Design review: a minibinder against the sorting nexin-30 BAR domain

This site on the BAR domain of zebrafish sorting nexin-30 is a helical surface where hydrophobic side chains lie among many carboxylates. A binder has to cover the nonpolar portion while paying for any water it strips from the charges nearby.

Target sequence: KLRGRPVEFAAMGEYLDMFTQKLGTIDRIAQRIIKEQTEFLMELREYGPVYSSWSSFEEDLHEPLEGVSGCVSNCSSALEELTEDMSEDFLPVLREYVLYIESMKNVLKKRDQVQAEYETKLEAVVFREDKKTPMPTDVEKCQDRVECFNADLKADWDRWQNNKRQDFRQLLTGMADKNIQYYEKCLAAWESLIPLLQDKQDAKGE

Starting minibinder, 94 residues: MSQFQKNLDKLEEAILEGAKSGSIRETASFALDKIKELAVEANAKVTSPAQMRDLRRYFEIFKQMRAVRSAHKKGKITDEEALERLREVVKSFR

Backbone model:
Amino acid sequence: KLRGRPVEFAAMGEYLDMFTQKLGTIDRIAQRIIKEQTEFLMELREYGPVYSSWSSFEEDLHEPLEGVSGCVSNCSSALEELTEDMSEDFLPVLREYVLYIESMKNVLKKRDQVQAEYETKLEAVVFREDKKTPMPTDVEKCQDRVECFNADLKADWDRWQNNKRQDFRQLLTGMADKNIQYYEKCLAAWESLIPLLQDKQDAKGE
Amino acid sequence: MSQFQKNLDKLEEAILEGAKSGSIRETASFALDKIKELAVEANAKVTSPAQMRDLRRYFEIFKQMRAVRSAHKKGKITDEEALERLREVVKSFR
Repeated sequence: KLRGRPVEFAAMGEYLDMFTQKLGTIDRIAQRIIKEQTEFLMELREYGPVYSSWSSFEEDLHEPLEGVSGCVSNCSSALEELTEDMSEDFLPVLREYVLYIESMKNVLKKRDQVQAEYETKLEAVVFREDKKTPMPTDVEKCQDRVECFNADLKADWDRWQNNKRQDFRQLLTGMADKNIQYYEKCLAAWESLIPLLQDKQDAKGE
Repeated sequence: MSQFQKNLDKLEEAILEGAKSGSIRETASFALDKIKELAVEANAKVTSPAQMRDLRRYFEIFKQMRAVRSAHKKGKITDEEALERLREVVKSFR
């Protein structure tokens, strides 16, 4: 007679399945984002030097064209840094948590095995018609083992959830900060370019 | 000596071996690969809550070593400081 997993441990398993799915989806999409950013970076690295090459054939446009090349170069460097940070500082955390989830699932399976051993030994004793004997020591040991395993697992689950919350707050804050830095560097590069594009005769005529 | 402590010896050996290359970026990456390998091996053996708590220690090491690599990459610490911090991470978990 098969007994189901207790509600609280079944809920743990359901959460772990959901979390694995979300982490896997984020990982796949993030890898695609990195790929697209790398391809964009390659185009920028071809794009910027064209302006510098063109500038060597110009007198009045020399400085403006070098400015464009420098701006694109600065944006390229910022994009490279963002892309490296995603690869080195973001994705590995997701993959570490996949290992955590595997471990927790294994512990849940072991919990089920320990409980099944107890239930099997208990049934053997209840099946016996001699009810005058005390509960055998091995049945009591199995019961104690189940109780200790369950208590440890519940405490570990709470600790894991707290650690997970802290880890992902740190991870997502870091991701936001790195994206902000990227946009700030690009903004600064384009802002610095604008004066170089201005005709100096027009500036004086103000 | 626990398996975790033996694995810290392996990790320290990996750091020292990587340092012979002269590249902190490579040393940090080698250490990160090594701790990942050790964590995967430990994960495969987990059947109890106590073993799961030990696994957290590997991931804390992983996290601290990534922070050292990131700080070095961004120019916040020197090569010598980065190597010392990688070794201090191992020492702090002994």

All structures and effects described here are computational predictions, and none has been confirmed by experiment. Each mutant is made from and compared with the parent sequence, meaning the best design up to that point. Among the residues mentioned, those numbered below 80 are the binder's and those above 80 are the target's.

1. P49V/R53H changes two residues in binder helix 3. P49 rests against target V107, F149, D152 and L153, while R53 pairs with D156 and lies near R159. The mutant is predicted to be neutral and is not kept. V49 touches D152 and D156, H53 only grazes R159, and binder R56 switches its salt bridge from D167 to D156, which may compensate for the missing arginine.

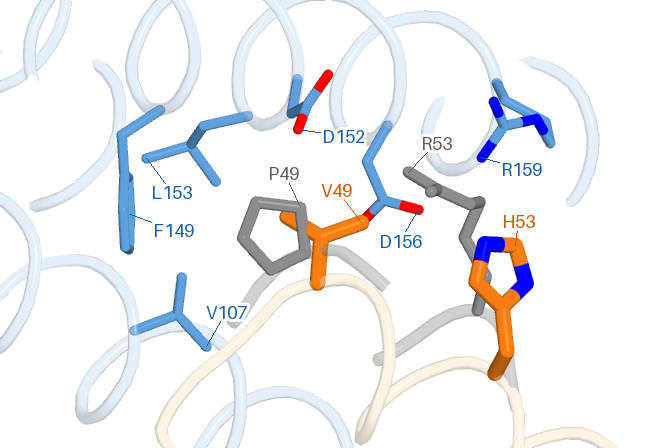
P49V/R53H, with old side chains in gray, new ones in orange, and target V107, F149, D152, L153, D156 and R159 in blue. These views use one predicted model apiece and draw its polar contacts as dashes; some don't hold up in repeat predictions, and the text doesn't count them.

2. T47F replaces a binder loop threonine that leans on target K110. Predicted affinity is essentially unchanged, and the parent sequence stays. The phenylalanine only brushes V107, K110 and F149, so it probably buries too little surface to matter.

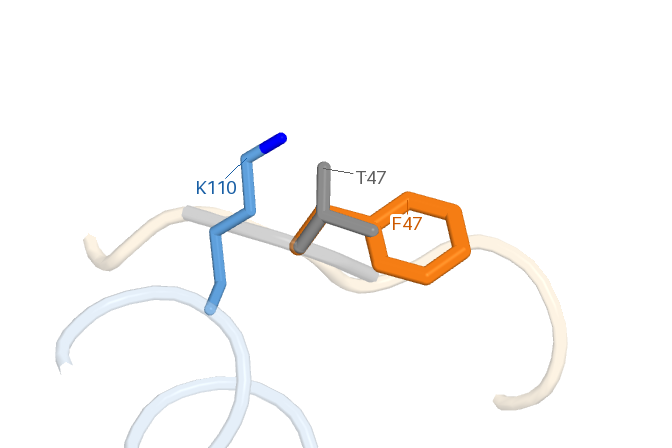
T47F beside target K110.

3. F62R replaces a helix 3 phenylalanine that lies against target E96. The change is predicted to be beneficial and enters the parent sequence. R62 forms a salt bridge with E96, and the other contacts stay as they were. The likely gain comes from giving the carboxylate a countercharge where it previously faced a nonpolar ring.

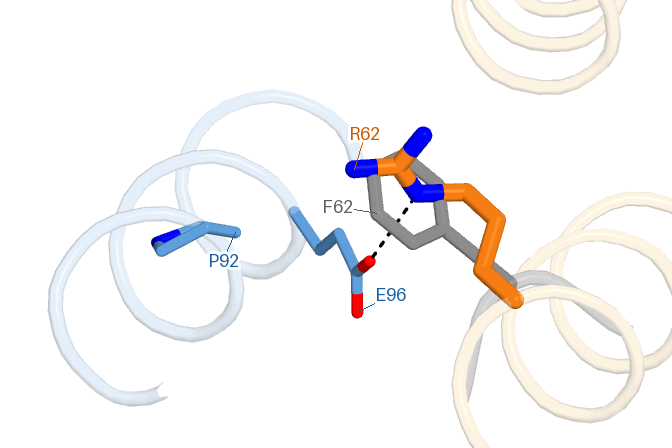
F62R with target P92 and E96.

4. F59L alters the helix 3 residue that covers target E96, L99 and Y100. This mutant is expected to be a stronger binder and becomes the parent sequence. Leucine keeps E96 and Y100 but gives up L99. Binder R62 now also rests against E96, and R56 takes over the D156 salt bridge from R53. The smaller side chain may let its neighbors settle more comfortably.

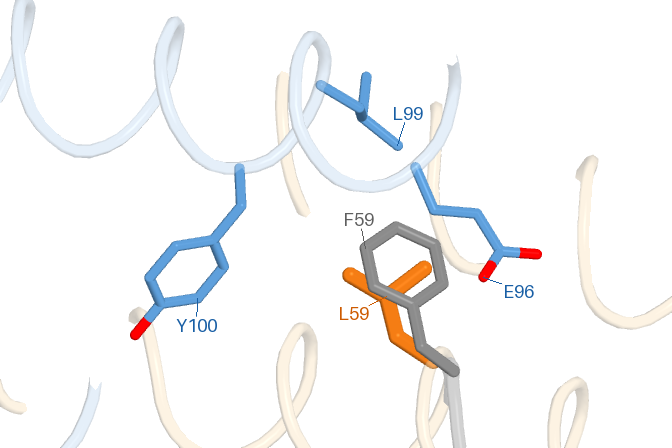
F59L with target E96, L99 and Y100.

5. N43L changes a helix 2 asparagine that touches target L99 and hydrogen bonds to both the backbone and side chain of S103. It is computed to be unfavorable, so N43 stays. Leucine contacts L99, E102 and S103, but its side chain cannot hydrogen bond. Nonpolar contact appears to be a poor exchange for the polar link to S103.

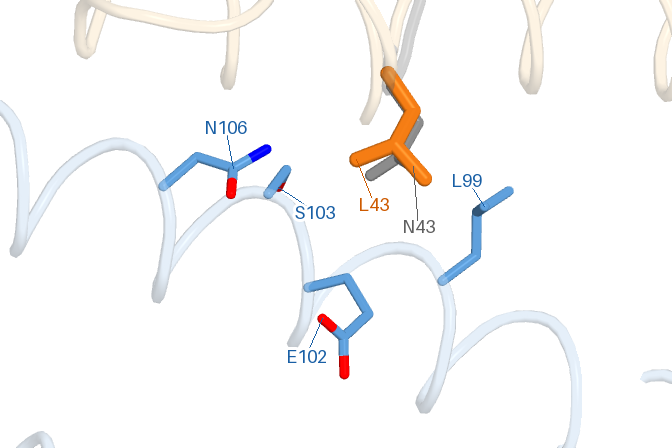
N43L with target L99, E102, S103 and N106.

6. R62H replaces the helix 3 arginine that lies along target E96 and pairs with its charge. Predicted affinity is lower, and arginine is retained. Histidine still touches E96 and hydrogen bonds to it, but the salt bridge is gone. Since histidine is shorter and mostly uncharged at neutral pH, the result suggests that charge and reach matter here.

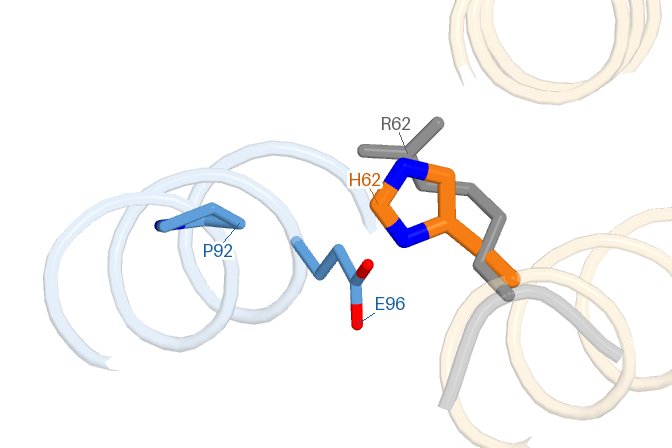
R62H with target P92 and E96.

7. V46I adds a carbon to the binder loop valine that sits against target S103. The change is predicted to be strongly deleterious and is dropped. I46 still touches S103, but binder M52 loses Y100, M104 and V107 and contacts D156. Even this small addition of bulk may lever the methionine off its hydrophobic patch.

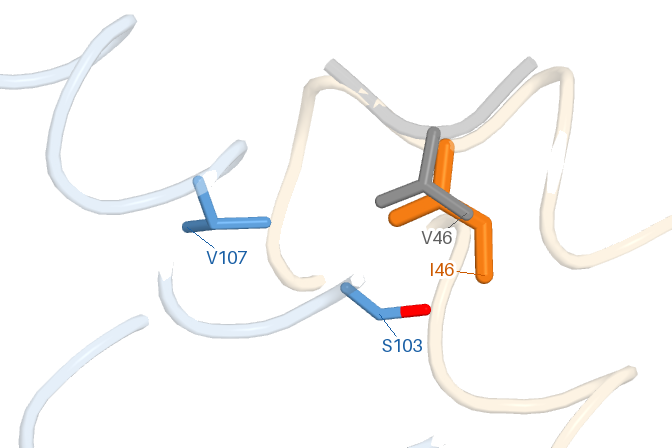
V46I with target S103 and V107.

8. M52L changes that helix 3 methionine, which lies among target Y100, S103, M104 and V107. It is predicted to diminish binding, and M52 stays. Leucine touches the same residues, so its partners alone do not explain the loss. Salt bridges rearrange elsewhere, and a branched side chain may fit less closely than flexible methionine.

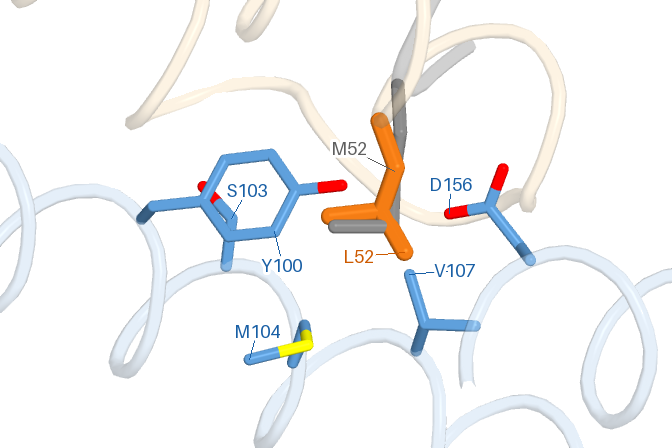
M52L with target Y100, S103, M104, V107 and D156.

9. P49M/R66K combines two helix 3 changes. P49 contacts target V107, F149, D152 and L153, while R66 touches P92 and forms a salt bridge with E96. The mutant is expected to be a much weaker binder and is set aside. It cannot be placed reliably on the target, so there are no new contacts to interpret, and neither change can be blamed alone.

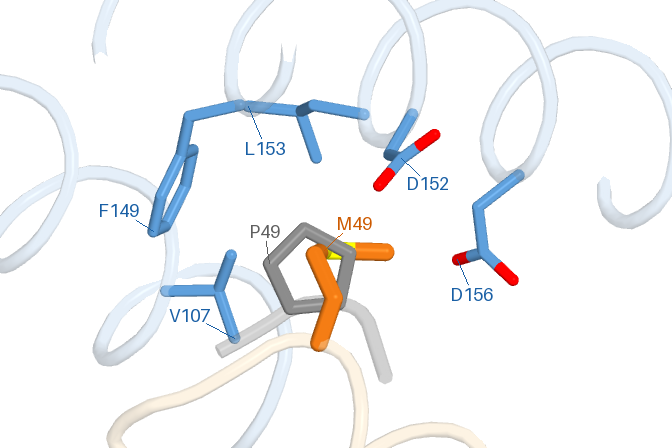
P49M with target V107, F149, D152, L153 and D156.

10. R56Q replaces a helix 3 arginine that rests on and hydrogen bonds to target Y100, pairs with D156 and sits near R159. Predicted affinity is far lower, so R56 remains. Glutamine preserves both interactions with Y100 but loses the salt bridge. Pairing with D156 seems to be worth considerably more than any repulsion from R159 costs.

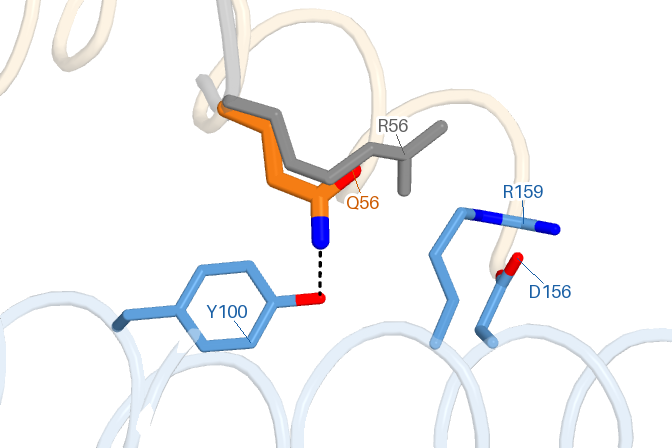
R56Q with target Y100, D156 and R159.

11. V46H/R62K changes the loop valine on target S103 and the helix 3 arginine paired with E96. The combination is computed to be highly unfavorable and is not kept. H46 hydrogen bonds to S103 while binder N43 loses a bond to that serine, and K62 hardly reaches E96. Binder R25, in helix 2, also loses its salt bridges to E84 and E88. Crowding at 46, shorter reach at 62, or both could be responsible.

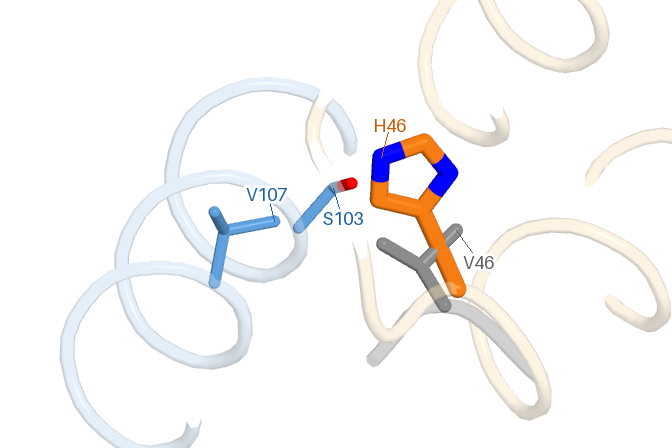
V46H with target S103 and V107.

12. P49Y puts a tyrosine early in helix 3, where proline meets target V107, F149, D152 and L153. It is predicted to diminish binding sharply, and proline stays. Y49 hydrogen bonds to the backbone of C148 and F149 but no longer touches V107. Farther away, binder N43 leaves L99 and R25 loses E84 and E88. The large ring probably disturbs the seating of the binder more than its new bonds can repay.

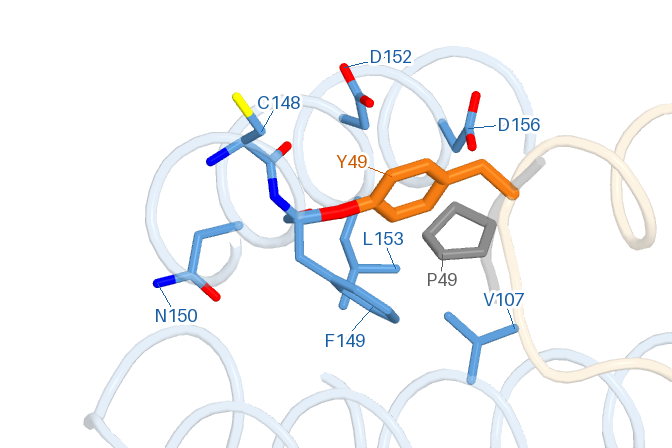
P49Y with target V107, C148, F149, D152 and L153.

13. A39W enlarges a helix 2 alanine that makes only glancing contact with target L99. The mutant is expected to be a far weaker binder and is discarded. Tryptophan reaches L99 and Y100, while binder R56 loses its packing against Y100 and its salt bridge to D156. The indole may displace that arginine, in keeping with the cost of R56Q.

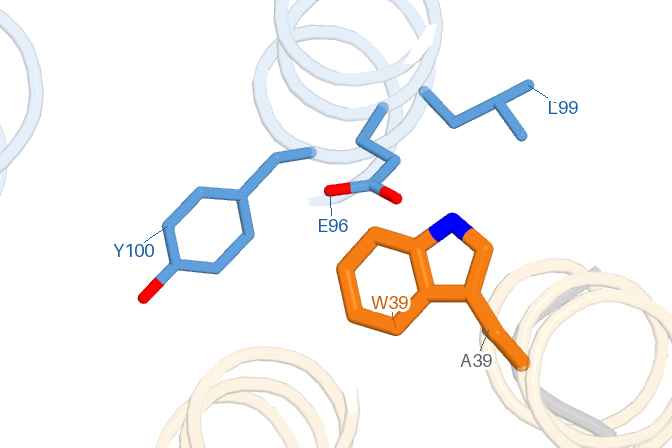
A39W with target E96, L99 and Y100.

14. M52I/S70R changes two helix 3 residues, the methionine on target Y100, S103, M104 and V107 and a serine that skims D89. Together they are predicted to be severely deleterious, and neither is kept. R70 forms salt bridges with E88 and D89 but approaches target K178, and binder R25 loses E84 and E88. I52 loses Y100, and R56 loses D156. Poorer packing at 52 and competition between arginines are both plausible causes.

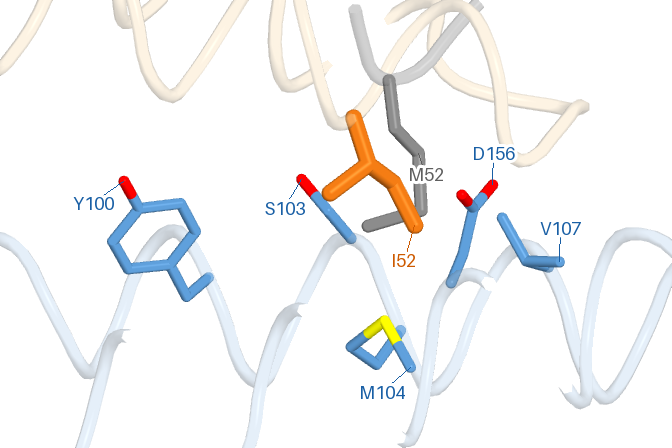
M52I with target Y100, S103, M104, V107 and D156.

15. M52I/L59E pairs the same methionine change with one at the helix 3 leucine that contacts target E96 and Y100. Predicted affinity is much lower, and the parent sequence stands. The binder shifts on the target, with I52 now against V107, F149 and D156, and E59 keeping Y100 but leaving E96. Repulsion between the glutamates may contribute, although its effect cannot be separated from that of M52I.

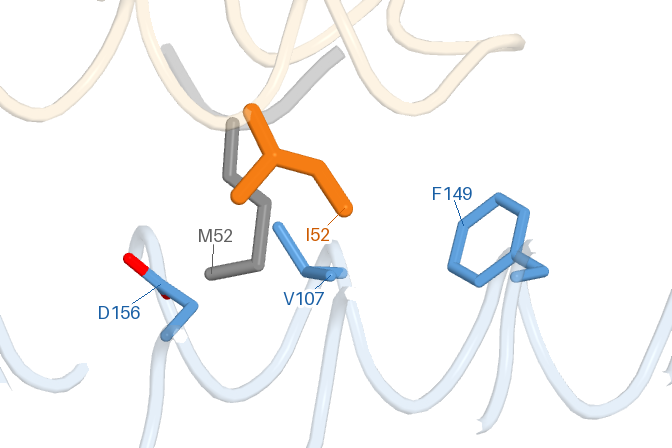
M52I with target V107, F149 and D156, the old binder superimposed on the new pose.

16. N43Y/P49Y replaces the helix 2 asparagine on target L99 and S103 and the helix 3 proline on V107, F149, D152 and L153. The pair is computed to be very unfavorable and is dropped. No dependable bound arrangement emerges, so contacts offer no explanation. P49Y was already very costly alone, which leaves the contribution of N43Y unknown.

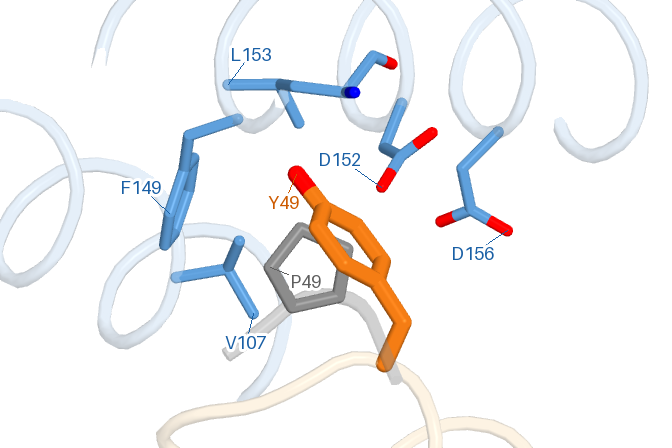
P49Y with target V107, F149, D152, L153 and D156.

17. N43S/T47E changes the asparagine on target L99 and S103 and the loop threonine, which in this parent sequence only lightly touches V107, K110 and F149. The mutant is predicted to boost binding, and both changes are carried forward. S43 keeps the L99 contact and a hydrogen bond to S103, E47 forms a salt bridge with K110, and binder V46 gains a backbone hydrogen bond to N106. The new charge pair is a likely contributor, but neither change was tested alone.

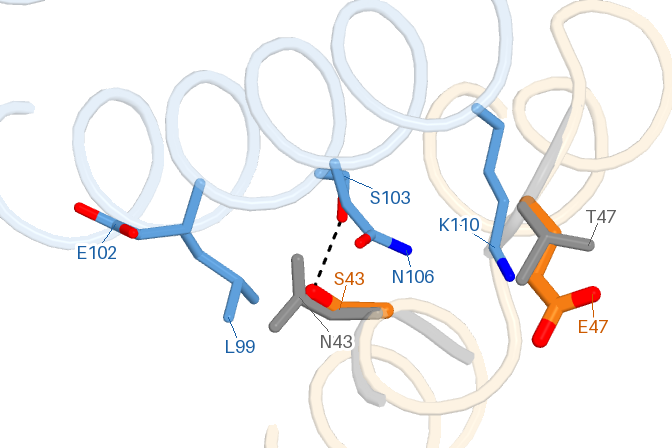
N43S/T47E with target L99, E102, S103, N106 and K110.

18. S43F/M52L replaces the helix 2 serine on target L99 and S103 and the helix 3 methionine on Y100, S103, M104 and V107. The mutant is expected to be a weaker binder and is not adopted. F43 finds no stable partner on the target, while L52 keeps the methionine's neighbors. M52L was unfavorable by itself earlier, and losing the S103 hydrogen bond may add to the cost.

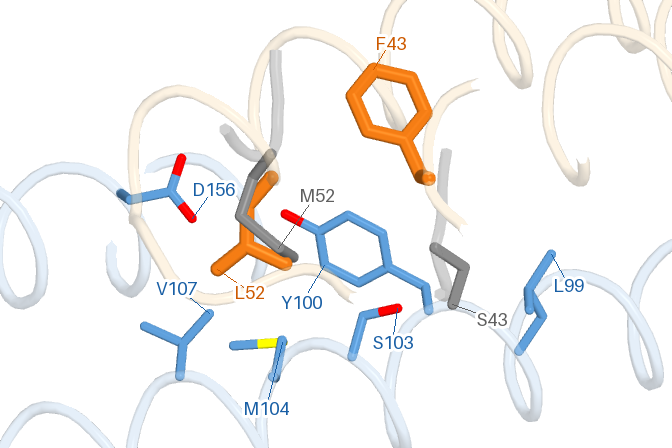
S43F/M52L with target L99, Y100, S103, M104, V107 and D156.

The best design of the series is mutant 17, which carries N43S/T47E/F59L/F62R relative to the start. Its predicted affinity is much higher than that of the starting design, and its interface is modelled with confidence.

Final sequence: MSQFQKNLDKLEEAILEGAKSGSIRETASFALDKIKELAVEASAKVESPAQMRDLRRYLEIRKQMRAVRSAHKKGKITDEEALERLREVVKSFR

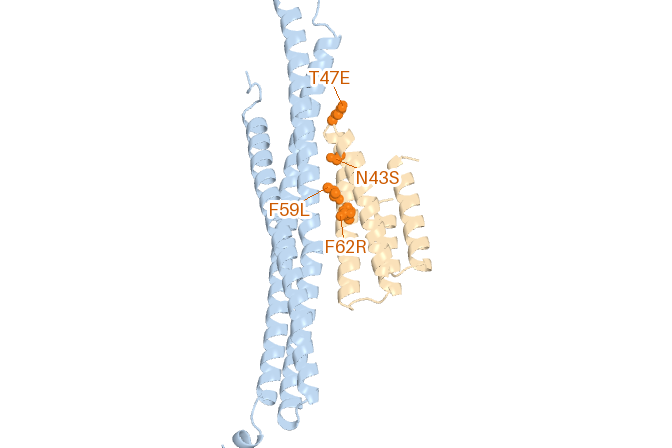
The final complex, with the target in pale blue, the binder in pale orange and side chains that differ from the start as orange spheres.

The predictions favor a closely fitted nonpolar center on binder helix 3. P49 sits against target V107, F149, D152 and L153, M52 spans Y100, S103, M104 and V107, and L55 and L59 also cover Y100. Methionine is preferred to leucine at 52, and leucine to phenylalanine at 59. Position 49 appears to need a compact residue, with valine tolerated alongside R53H.

Around this center, the predictions favor complementary charge. Arginine at binder positions 56 and 62, facing target D156 and E96, has the most direct support. The final model also pairs binder K63 with D167, R66 with E96, and R25, K73 and K74 with the acidic stretch of E84, D85 and E88, though none of these was varied alone. In helix 2 and the following loop, the favored combination is a small hydrogen-bonding residue at 43 for S103, valine at 46, and glutamate at 47 opposite K110.

The predictions argue against added bulk at binder positions 39, 46 and 49, nonpolar side chains at 43, and loss of positive charge at 56 or 62. Several mutants gain a local contact while disrupting those of M52, R56 or R25, so a new contact is best judged by what it does to the whole interface.